# Reading an antibody interface against a bacterial nucleotidyl transferase domain, trial by trial

The target is a polymerase nucleotidyl transferase domain-containing protein from bacteria. The binder is an antibody Fv, a heavy and a light variable domain, marked H: and L: below. Residues without a prefix belong to the target. Numbering simply runs along each chain as shown, not by an antibody scheme.

Target: MIVKLNIDKNKLDKFCKENNIKKLSFFGSILTDKFTDASDIDILVEFKKDHKPGFLGMAKMERELSEFLNIKIDLKTIEELSQHIRESIVQEAEVKYG

Starting design: VH: EVQLVESGGGLVQPGGSLRLSCAASGFTINGRFMHWVRQAPGKGLEWVASINLIGDKTYYADSVKGRFTISADTSKNTAYLQMNSLRAEDTAVYYCARFQRTASGYSAYWGQGTLVTVSS VL: DIQMTQSPSSLSASVGDRVTITCRASQSIGVEVAWYQQKPGKAPKLLIYSATILQSGVPSRFSGSRSGTDFTLTISSLQPEDFATYYCQQIGNPHRTFGQGTKVEIK

Folding the sequences together gives this model.
Amino acid sequence: MIVKLNIDKNKLDKFCKENNIKKLSFFGSILTDKFTDASDIDILVEFKKDHKPGFLGMAKMERELSEFLNIKIDLKTIEELSQHIRESIVQEAEVKYG
Amino acid sequence: EVQLVESGGGLVQPGGSLRLSCAASGFTINGRFMHWVRQAPGKGLEWVASINLIGDKTYYADSVKGRFTISADTSKNTAYLQMNSLRAEDTAVYYCARFQRTASGYSAYWGQGTLVTVSS
Amino acid sequence: DIQMTQSPSSLSASVGDRVTITCRASQSIGVEVAWYQQKPGKAPKLLIYSATILQSGVPSRFSGSRSGTDFTLTISSLQPEDFATYYCQQIGNPHRTFGQGTKVEIK
Repeated sequence: MIVKLNIDKNKLDKFCKENNIKKLSFFGSILTDKFTDASDIDILVEFKKDHKPGFLGMAKMERELSEFLNIKIDLKTIEELSQHIRESIVQEAEVKYG
Repeated sequence: EVQLVESGGGLVQPGGSLRLSCAASGFTINGRFMHWVRQAPGKGLEWVASINLIGDKTYYADSVKGRFTISADTSKNTAYLQMNSLRAEDTAVYYCARFQRTASGYSAYWGQGTLVTVSS
Repeated sequence: DIQMTQSPSSLSASVGDRVTITCRASQSIGVEVAWYQQKPGKAPKLLIYSATILQSGVPSRFSGSRSGTDFTLTISSLQPEDFATYYCQQIGNPHRTFGQGTKVEIK
């Protein structure tokens, strides 16, 4: 599925570079028939080696990305995903940066 | 400011057709959902159709499925409701709406509505 | 479709009364309910989303609650401007169905 969210490519690229993001993808309900405009948008992020932020840094990025996209964002790393579904989520995720 | 302006309502014979328009301003409909909700005289709100412009999907109430088609022209920032095989029970004020969960809350914008009367 | 059964269909109340309106979903939808107020000749106005969260600019006398698939809108002290029709809407799947509505009339 191709996510057609109105994303300023230059802003997204700048955001990712500034936050040391290696790869940014959509996953979860946005890729399914269950997604609604009341849903959060799940975003999977991978950081460059040795550049992982702490919990406060993740929360800041989540708020900034939510404001930038004007949609409620749920930002996750691969390590935060349940091991039972991790491989499947990564395989099905739709890459937008990296 | 966000505005939604419906147009295209009017009087039409049973079995006829009508196309409603919802012109959006203050936001870009591409990458959003757009909705049509109707209200018959003296009755409640009835969801009619939605278009998910994120995933190119459409959804219809059972009462209109097969007769109504929701669409959008993102270059004109406008959503449409094509209504075919109209029946007396389709008589209503038709609203377009945009809803969106945001970081700070939930936004809900409605148009003013356009009246469709199906009468012989 | 998820059916939203709203009750009562109408009620009469006086200014200052506590008013309670209920809505039952036909299946589990979590907290994904919105409540709207509609005055004659006007488009609906959002009051509550996610079952309990008050929309910005809505008076604090309005509140929402949930118990399982039962959802409640409460007006703690009815004001003259609150005479209107109220609707619940499920917002947890794309078929955005509404309850039948509750007309709140002055006694």

Nothing here was measured in a lab: the structures are computed, and each effect is called from a structure prediction model's own confidence in the interface. Whether any of these designs really binds is unknown.

In the starting model, the heavy chain does most of the work. H:Ile54 in CDR-H2 sits among Leu5, Ile30 and Phe35, and its backbone pairs with that of Lys4. Charged neighbors flank it: H:Asp56 faces Lys4, and H:Lys57 faces Asp33. In CDR-H1, H:Phe33 covers Phe35, Thr36 and Asp37, H:His35 hydrogen-bonds to Asp37, and H:Arg32 lies against Ile71. CDR-H3 reaches Ala38, Ile71 and Lys72. The light chain adds CDR-L3, with L:Ile91 on Ala38, L:Pro94 on Thr36 and L:Arg96 in a salt bridge with Asp37.

Each trial changes the best design so far, called the baseline. A change is carried forward only if the variant is predicted to beat it.

## 1. Aspartate in place of H:Gln100

Is binding predicted to be lost with aspartate in place of H:Gln100?

Result: Yes, predicted binding declines, and the baseline stays. H:Gln100, in CDR-H3, rests against Ile71. With aspartate the model no longer settles on a trustworthy placement, so new contacts can't be read. A likely reason is that a shorter, charged side chain suits greasy Ile71 poorly.

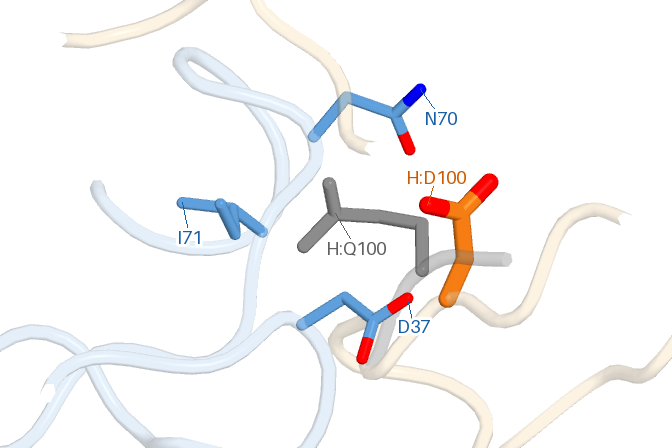
Aspartate (orange) in place of H:Gln100 (gray), with target residues Asp37, Asn70 and Ile71 in blue. The close-ups each come from a single predicted structure, whose polar contacts are dashed; the text counts only contacts that most of the models share.

## 2. Glutamine in place of H:Phe99

Is the variant with glutamine in place of H:Phe99 a weaker or stronger predicted partner for the target?

Result: Weaker, it appears, and the baseline is unchanged. H:Phe99 starts CDR-H3 and only grazes Asp37. The variant's placement is uncertain too. So slight a contact doesn't explain the decline; perhaps the aromatic ring matters more to the loop than to the target.

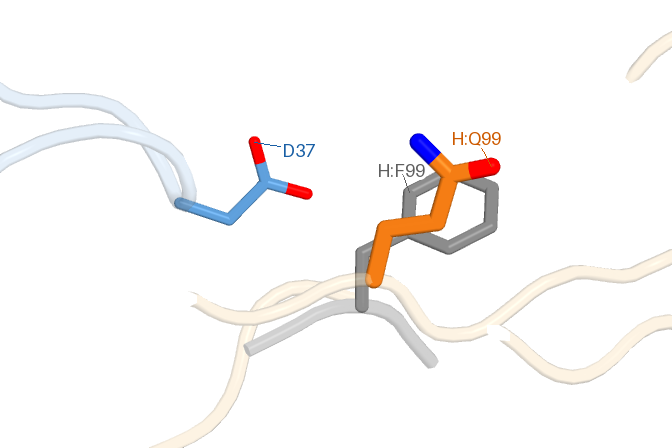
Glutamine in place of H:Phe99, near target residue Asp37.

## 3. Tyrosine in place of H:Asp56, with glycine in place of H:Thr102

Is the variant with tyrosine in place of H:Asp56 and glycine in place of H:Thr102 predicted to be the better binder here?

Result: No, it is predicted worse, and neither change is kept. H:Asp56, in CDR-H2, forms a salt bridge with Lys4, while H:Thr102, in CDR-H3, lightly touches Asn70, Ile71 and Lys72. The variant has no reliable pose. Tyrosine cannot replace the negative charge facing Lys4, which may be the cost, but this trial alone can't separate the two changes.

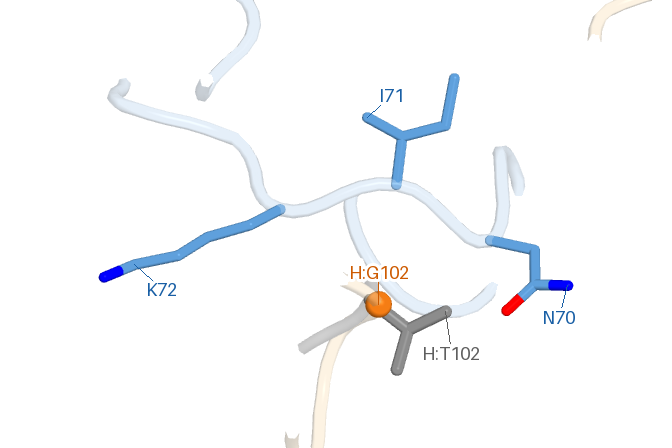
Glycine in place of H:Thr102, one of the two changes, near target residues Asn70, Ile71 and Lys72.

## 4. Tryptophan in place of H:Asn52

Is predicted binding to the target preserved with tryptophan in place of H:Asn52?

Result: No, it's reduced, and the baseline stands. H:Asn52, in CDR-H2, makes only a glancing contact with Phe35. The model can't place the variant with confidence. Tryptophan is far larger than asparagine, so crowding is a plausible cause, though the contacts don't show it.

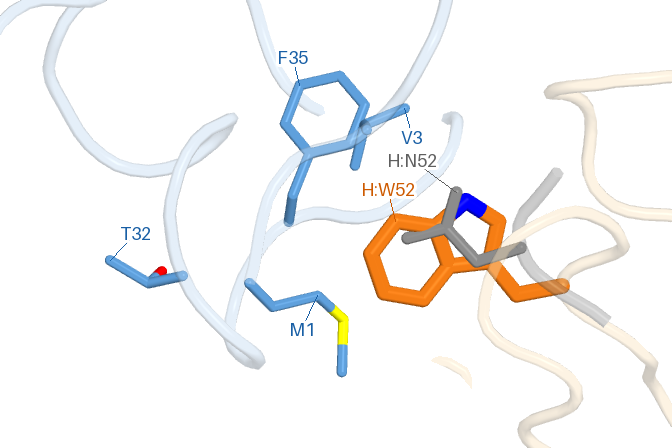
Tryptophan in place of H:Asn52, near target residues Met1, Val3, Thr32 and Phe35.

## 5. Glycine in place of H:Thr102

Is predicted binding lost with glycine alone in place of H:Thr102?

Result: No, it's preserved, at about the baseline's level, so the change is not carried forward. The light touches on Asn70, Ile71 and Lys72 remain, and neighboring H:Ala103 now rests on Ser66. The threonine side chain seems to contribute little here. That also points to tyrosine at H:Asp56 as the likelier source of the decline in trial 3.

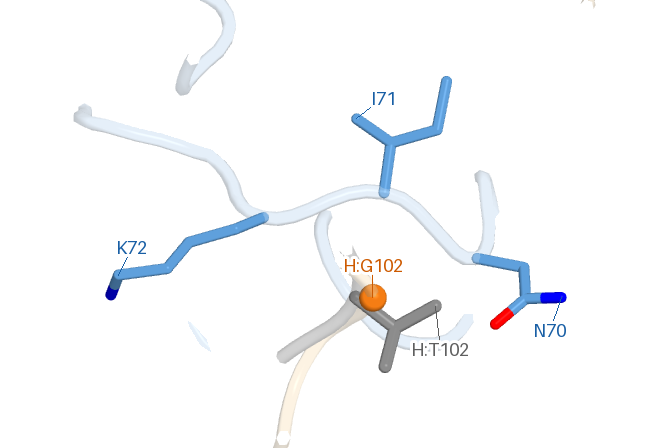
Glycine in place of H:Thr102, near target residues Asn70, Ile71 and Lys72.

## 6. Glutamine in place of H:Ile54

Is the variant with glutamine in place of H:Ile54 a weaker or stronger predicted partner?

Result: Weaker, it appears, and isoleucine stays in the baseline. H:Ile54 fills a greasy spot in CDR-H2 made by Leu5, Ile30 and Phe35. With glutamine the predicted placement becomes unreliable. The likely reason is polarity: glutamine gives up hydrophobic contact where the target offers mostly hydrophobic side chains.

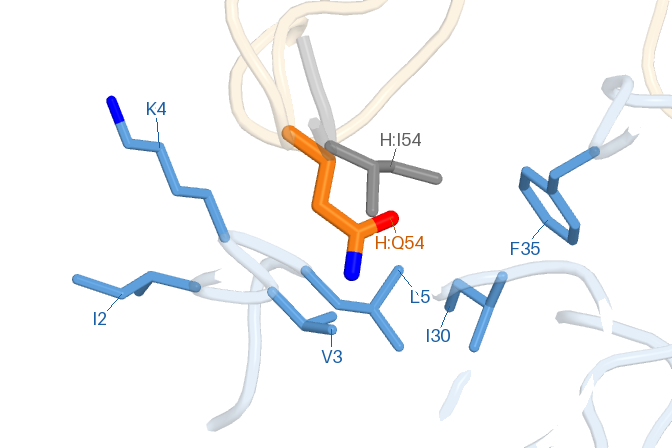
Glutamine in place of H:Ile54, laid onto the earlier design's pose, near target residues Ile2, Val3, Lys4, Leu5, Ile30 and Phe35.

## 7. Arginine in place of H:Gly55

Is the variant with arginine in place of H:Gly55 predicted to be the better binder here?

Result: Yes, predicted far better, and it becomes the new baseline. H:Gly55, in CDR-H2, merely brushes Met1. The arginine side chain hydrogen-bonds to the backbone of Leu31 and Thr32, lies against Thr32 and forms a salt bridge with Asp33. A long, positive side chain beside an acidic residue probably accounts for much of the gain.

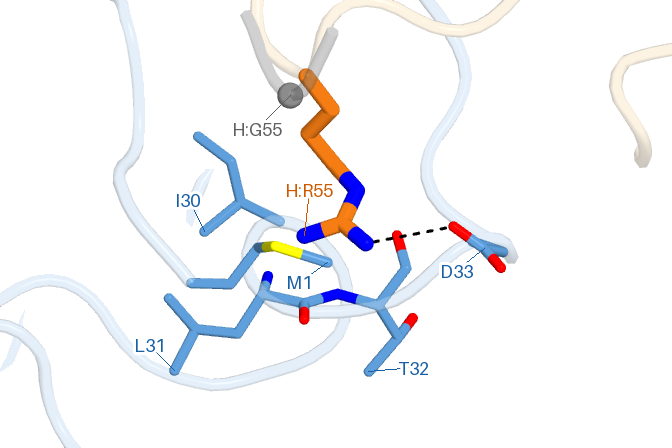
Arginine in place of H:Gly55, near target residues Met1, Ile30, Leu31, Thr32 and Asp33.

## 8. Valine in place of H:Tyr59, with glycine in place of H:Tyr106

Is predicted binding preserved with valine in place of H:Tyr59 and glycine in place of H:Tyr106?

Result: No, it's reduced, and both tyrosines stay. H:Tyr59, in CDR-H2, just reaches Asp33; H:Tyr106, in CDR-H3, covers Ala38. Neither replacement keeps a steady target contact. Elsewhere, H:Arg32 loses its hydrogen bond to the backbone of Leu69, and H:Thr102 its contact with Asn70. Losing two aromatic side chains fits the decline, but their shares can't be separated.

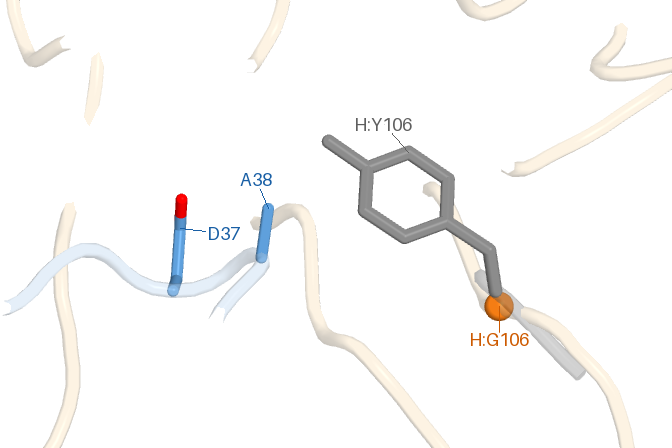
Glycine in place of H:Tyr106, one of the two changes, near target residues Asp37 and Ala38.

## 9. Leucine in place of H:Arg32

Is predicted binding lost with leucine in place of H:Arg32?

Result: Yes, it declines by a large margin, and arginine stays. In the current baseline, the side chain of this CDR-H1 residue hydrogen-bonds to the backbone of Leu69 and Asn70 and lies on Ile71. The leucine variant has no dependable pose. Leucine's side chain cannot form hydrogen bonds, which likely explains much of the loss.

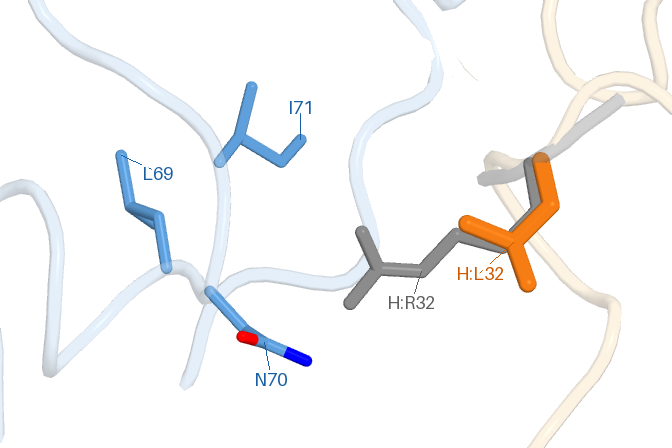
Leucine in place of H:Arg32, laid onto the earlier design's pose, near target residues Leu69, Asn70 and Ile71.

## 10. Asparagine in place of H:Lys57

Is the variant with asparagine in place of H:Lys57 a weaker or stronger predicted partner?

Result: Weaker, it appears, so lysine stays. H:Lys57, in CDR-H2, shares Asp33 with H:Arg55, each forming a salt bridge. Asparagine only grazes Asp33, and the H:Arg55 salt bridge disappears as well. Asparagine carries no charge, so the loss of attraction to Asp33 is a reasonable explanation.

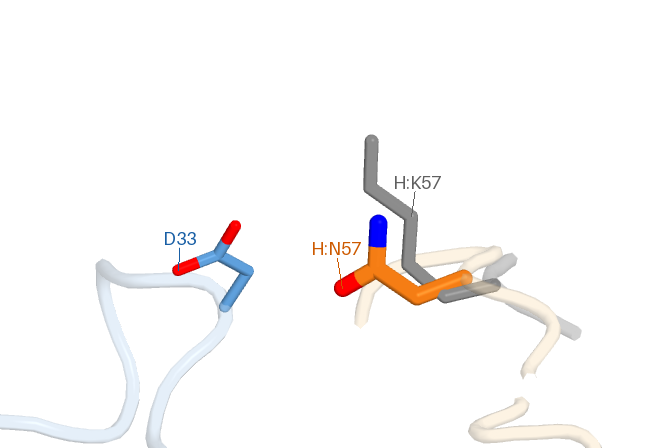
Asparagine in place of H:Lys57, near target residue Asp33.

## 11. Tryptophan in place of H:Thr102

Is the variant with tryptophan in place of H:Thr102 predicted to be the better binder here?

Result: No, predicted far worse, and the baseline holds. Tryptophan still rests on Asn70, as threonine does, so the local contact doesn't explain the drop. The losses lie nearby: H:Arg32 gives up the Leu69 backbone and Ile71, and H:Gln100 also leaves Ile71. H:Arg55 gains contact with Leu31, without making up for it. Tryptophan's bulk may be what disturbs these neighbors.

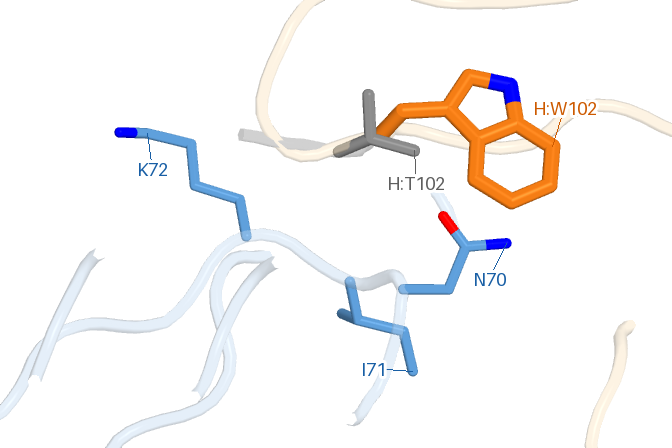
Tryptophan in place of H:Thr102, near target residues Asn70, Ile71 and Lys72.

## 12. Serine in place of H:Asn30, with glutamine in place of H:Ile54

Is predicted binding preserved with serine in place of H:Asn30 and glutamine in place of H:Ile54?

Result: No, it's greatly reduced, and neither change is kept. H:Asn30, in CDR-H1, lightly touches Lys4 and Asn6; serine reaches only Asn6. Glutamine skims Lys4, Leu5 and Ile30 where isoleucine was well packed, and the backbone pairing with Lys4 is gone. H:Arg32 and H:Gln100 lose contacts too. Glutamine's polarity is again a likely problem, as in trial 6, but the serine's share is unknown.

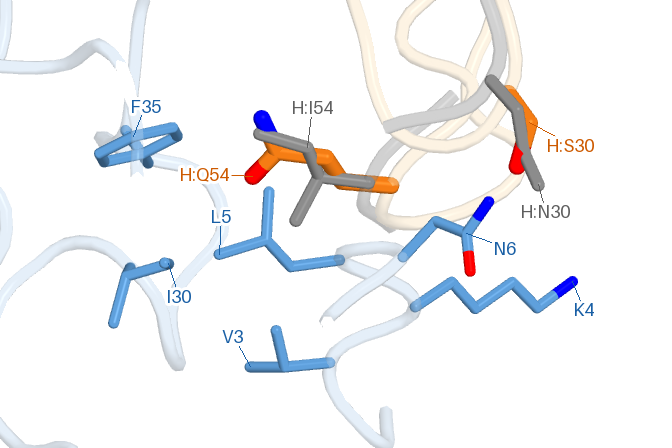
Serine in place of H:Asn30 and glutamine in place of H:Ile54, near target residues Val3, Lys4, Leu5, Asn6, Ile30 and Phe35.

## 13. Proline in place of H:Arg55, with arginine in place of H:Tyr59

Is predicted binding lost with proline in place of H:Arg55 and arginine in place of H:Tyr59?

Result: Yes, it declines by a large margin, and the baseline stays. The variant's pose can't be trusted. Proline has no charge to offer Asp33 and no side-chain hydrogen bonds for Leu31 and Thr32, which fits the drop. Still, H:Tyr59 changed at the same time, so the cost can't be assigned to one position.

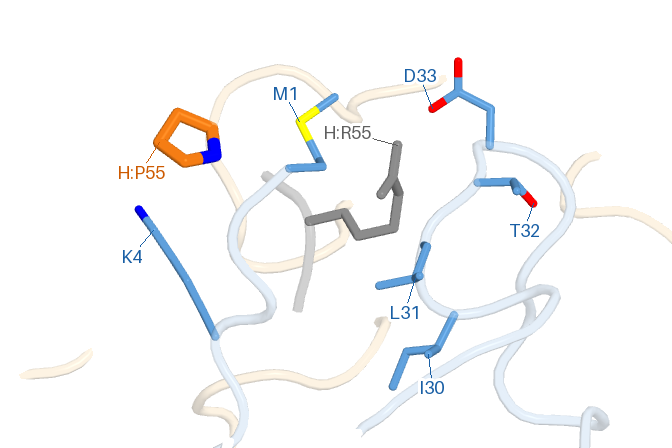
Proline in place of H:Arg55, one of the two changes, laid onto the earlier design's pose, near target residues Met1, Lys4, Ile30, Leu31, Thr32 and Asp33.

## 14. Alanine in place of L:Ile91

Is the variant with alanine in place of L:Ile91 a weaker or stronger predicted partner?

Result: Stronger, it appears, and alanine enters the baseline. L:Ile91, in CDR-L3, lies against Ala38. Alanine gives up that packing, while its backbone hydrogen-bonds to Thr36. The smaller side chain may allow a closer fit, though the contacts only partly explain the gain.

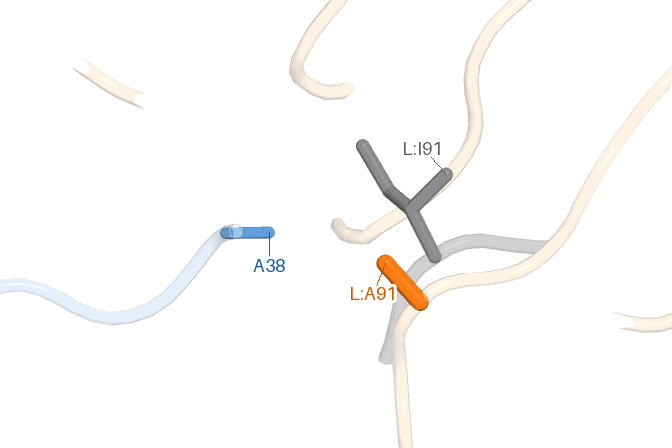
Alanine in place of L:Ile91, near target residue Ala38.

## 15. Valine in place of H:Ile54, with aspartate in place of L:Gly30

Is the variant with valine in place of H:Ile54 and aspartate in place of L:Gly30 predicted to be the better binder here?

Result: Yes, predicted better, and both changes are carried forward. Valine keeps every contact isoleucine had: the backbone pairing with Lys4 and the packing on Leu5, Ile30 and Phe35. L:Gly30, in CDR-L1, has no steady target contact, and neither does aspartate. The one new contact is H:Asn30 resting on Asn6. Valine's hydrophobic character explains why the site holds, not why the prediction improves, and the two changes can't be separated.

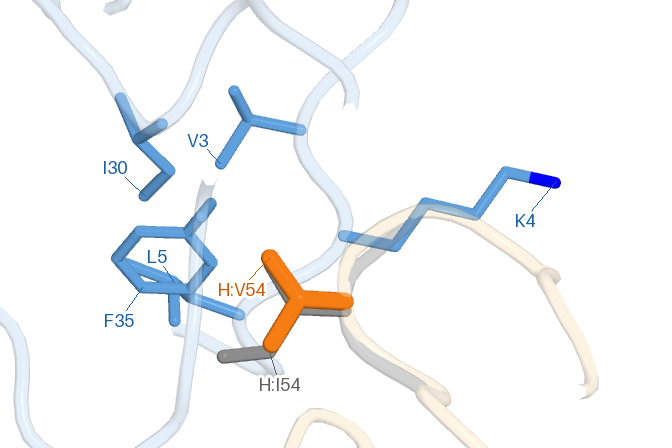
Valine in place of H:Ile54, one of the two changes, near target residues Val3, Lys4, Leu5, Ile30 and Phe35.

## The best design and what this target wants

The trial 15 variant is the overall best, predicted far better than the start. It carries H:Arg55, H:Val54, L:Ala91 and L:Asp30.

Final design: VH: EVQLVESGGGLVQPGGSLRLSCAASGFTINGRFMHWVRQAPGKGLEWVASINLVRDKTYYADSVKGRFTISADTSKNTAYLQMNSLRAEDTAVYYCARFQRTASGYSAYWGQGTLVTVSS VL: DIQMTQSPSSLSASVGDRVTITCRASQSIDVEVAWYQQKPGKAPKLLIYSATILQSGVPSRFSGSRSGTDFTLTISSLQPEDFATYYCQQAGNPHRTFGQGTKVEIK

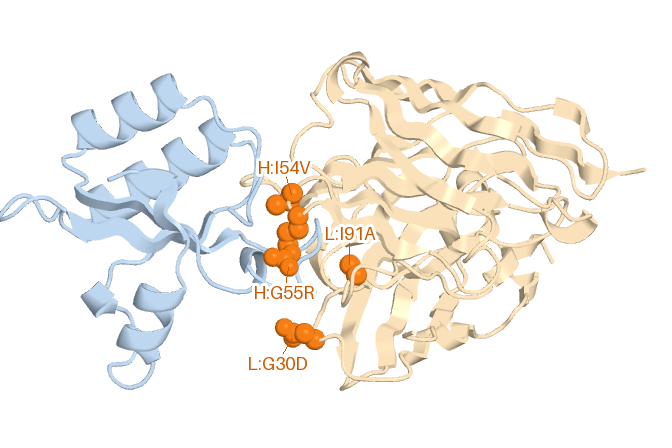
The whole final complex, with the target in pale blue, the binder in pale orange and the side chains that differ from the start as orange spheres.

The predictions favor a heavy-chain-led interface. At H:54, they want a compact hydrophobic side chain against Leu5, Ile30 and Phe35: isoleucine and valine both hold the site, while glutamine fares badly alone and in company. At H:55, arginine brings the largest gain, reaching Asp33 and the backbone of Leu31 and Thr32. A positive charge at H:57 also helps with Asp33, and H:Asp56 is best kept opposite Lys4, though its replacement was tried only alongside another change.

H:Arg32 is worth protecting for its hold on the Leu69 stretch and Ile71. H:Gln100 and H:Phe99 are also better left alone, the latter for reasons the contacts don't reveal. H:102 tolerates glycine but not bulky tryptophan, and tryptophan at H:52 is equally unwelcome. Keeping H:Tyr106 on Ala38 looks prudent, with the caveat that it changed together with H:Tyr59.

On the light chain, a small residue at L:91 is favored, while the value of L:Asp30 remains open. Above all, the predictions advise against polar side chains in the hydrophobic spot, lost charges opposite Asp33, and bulk where the loops already fit.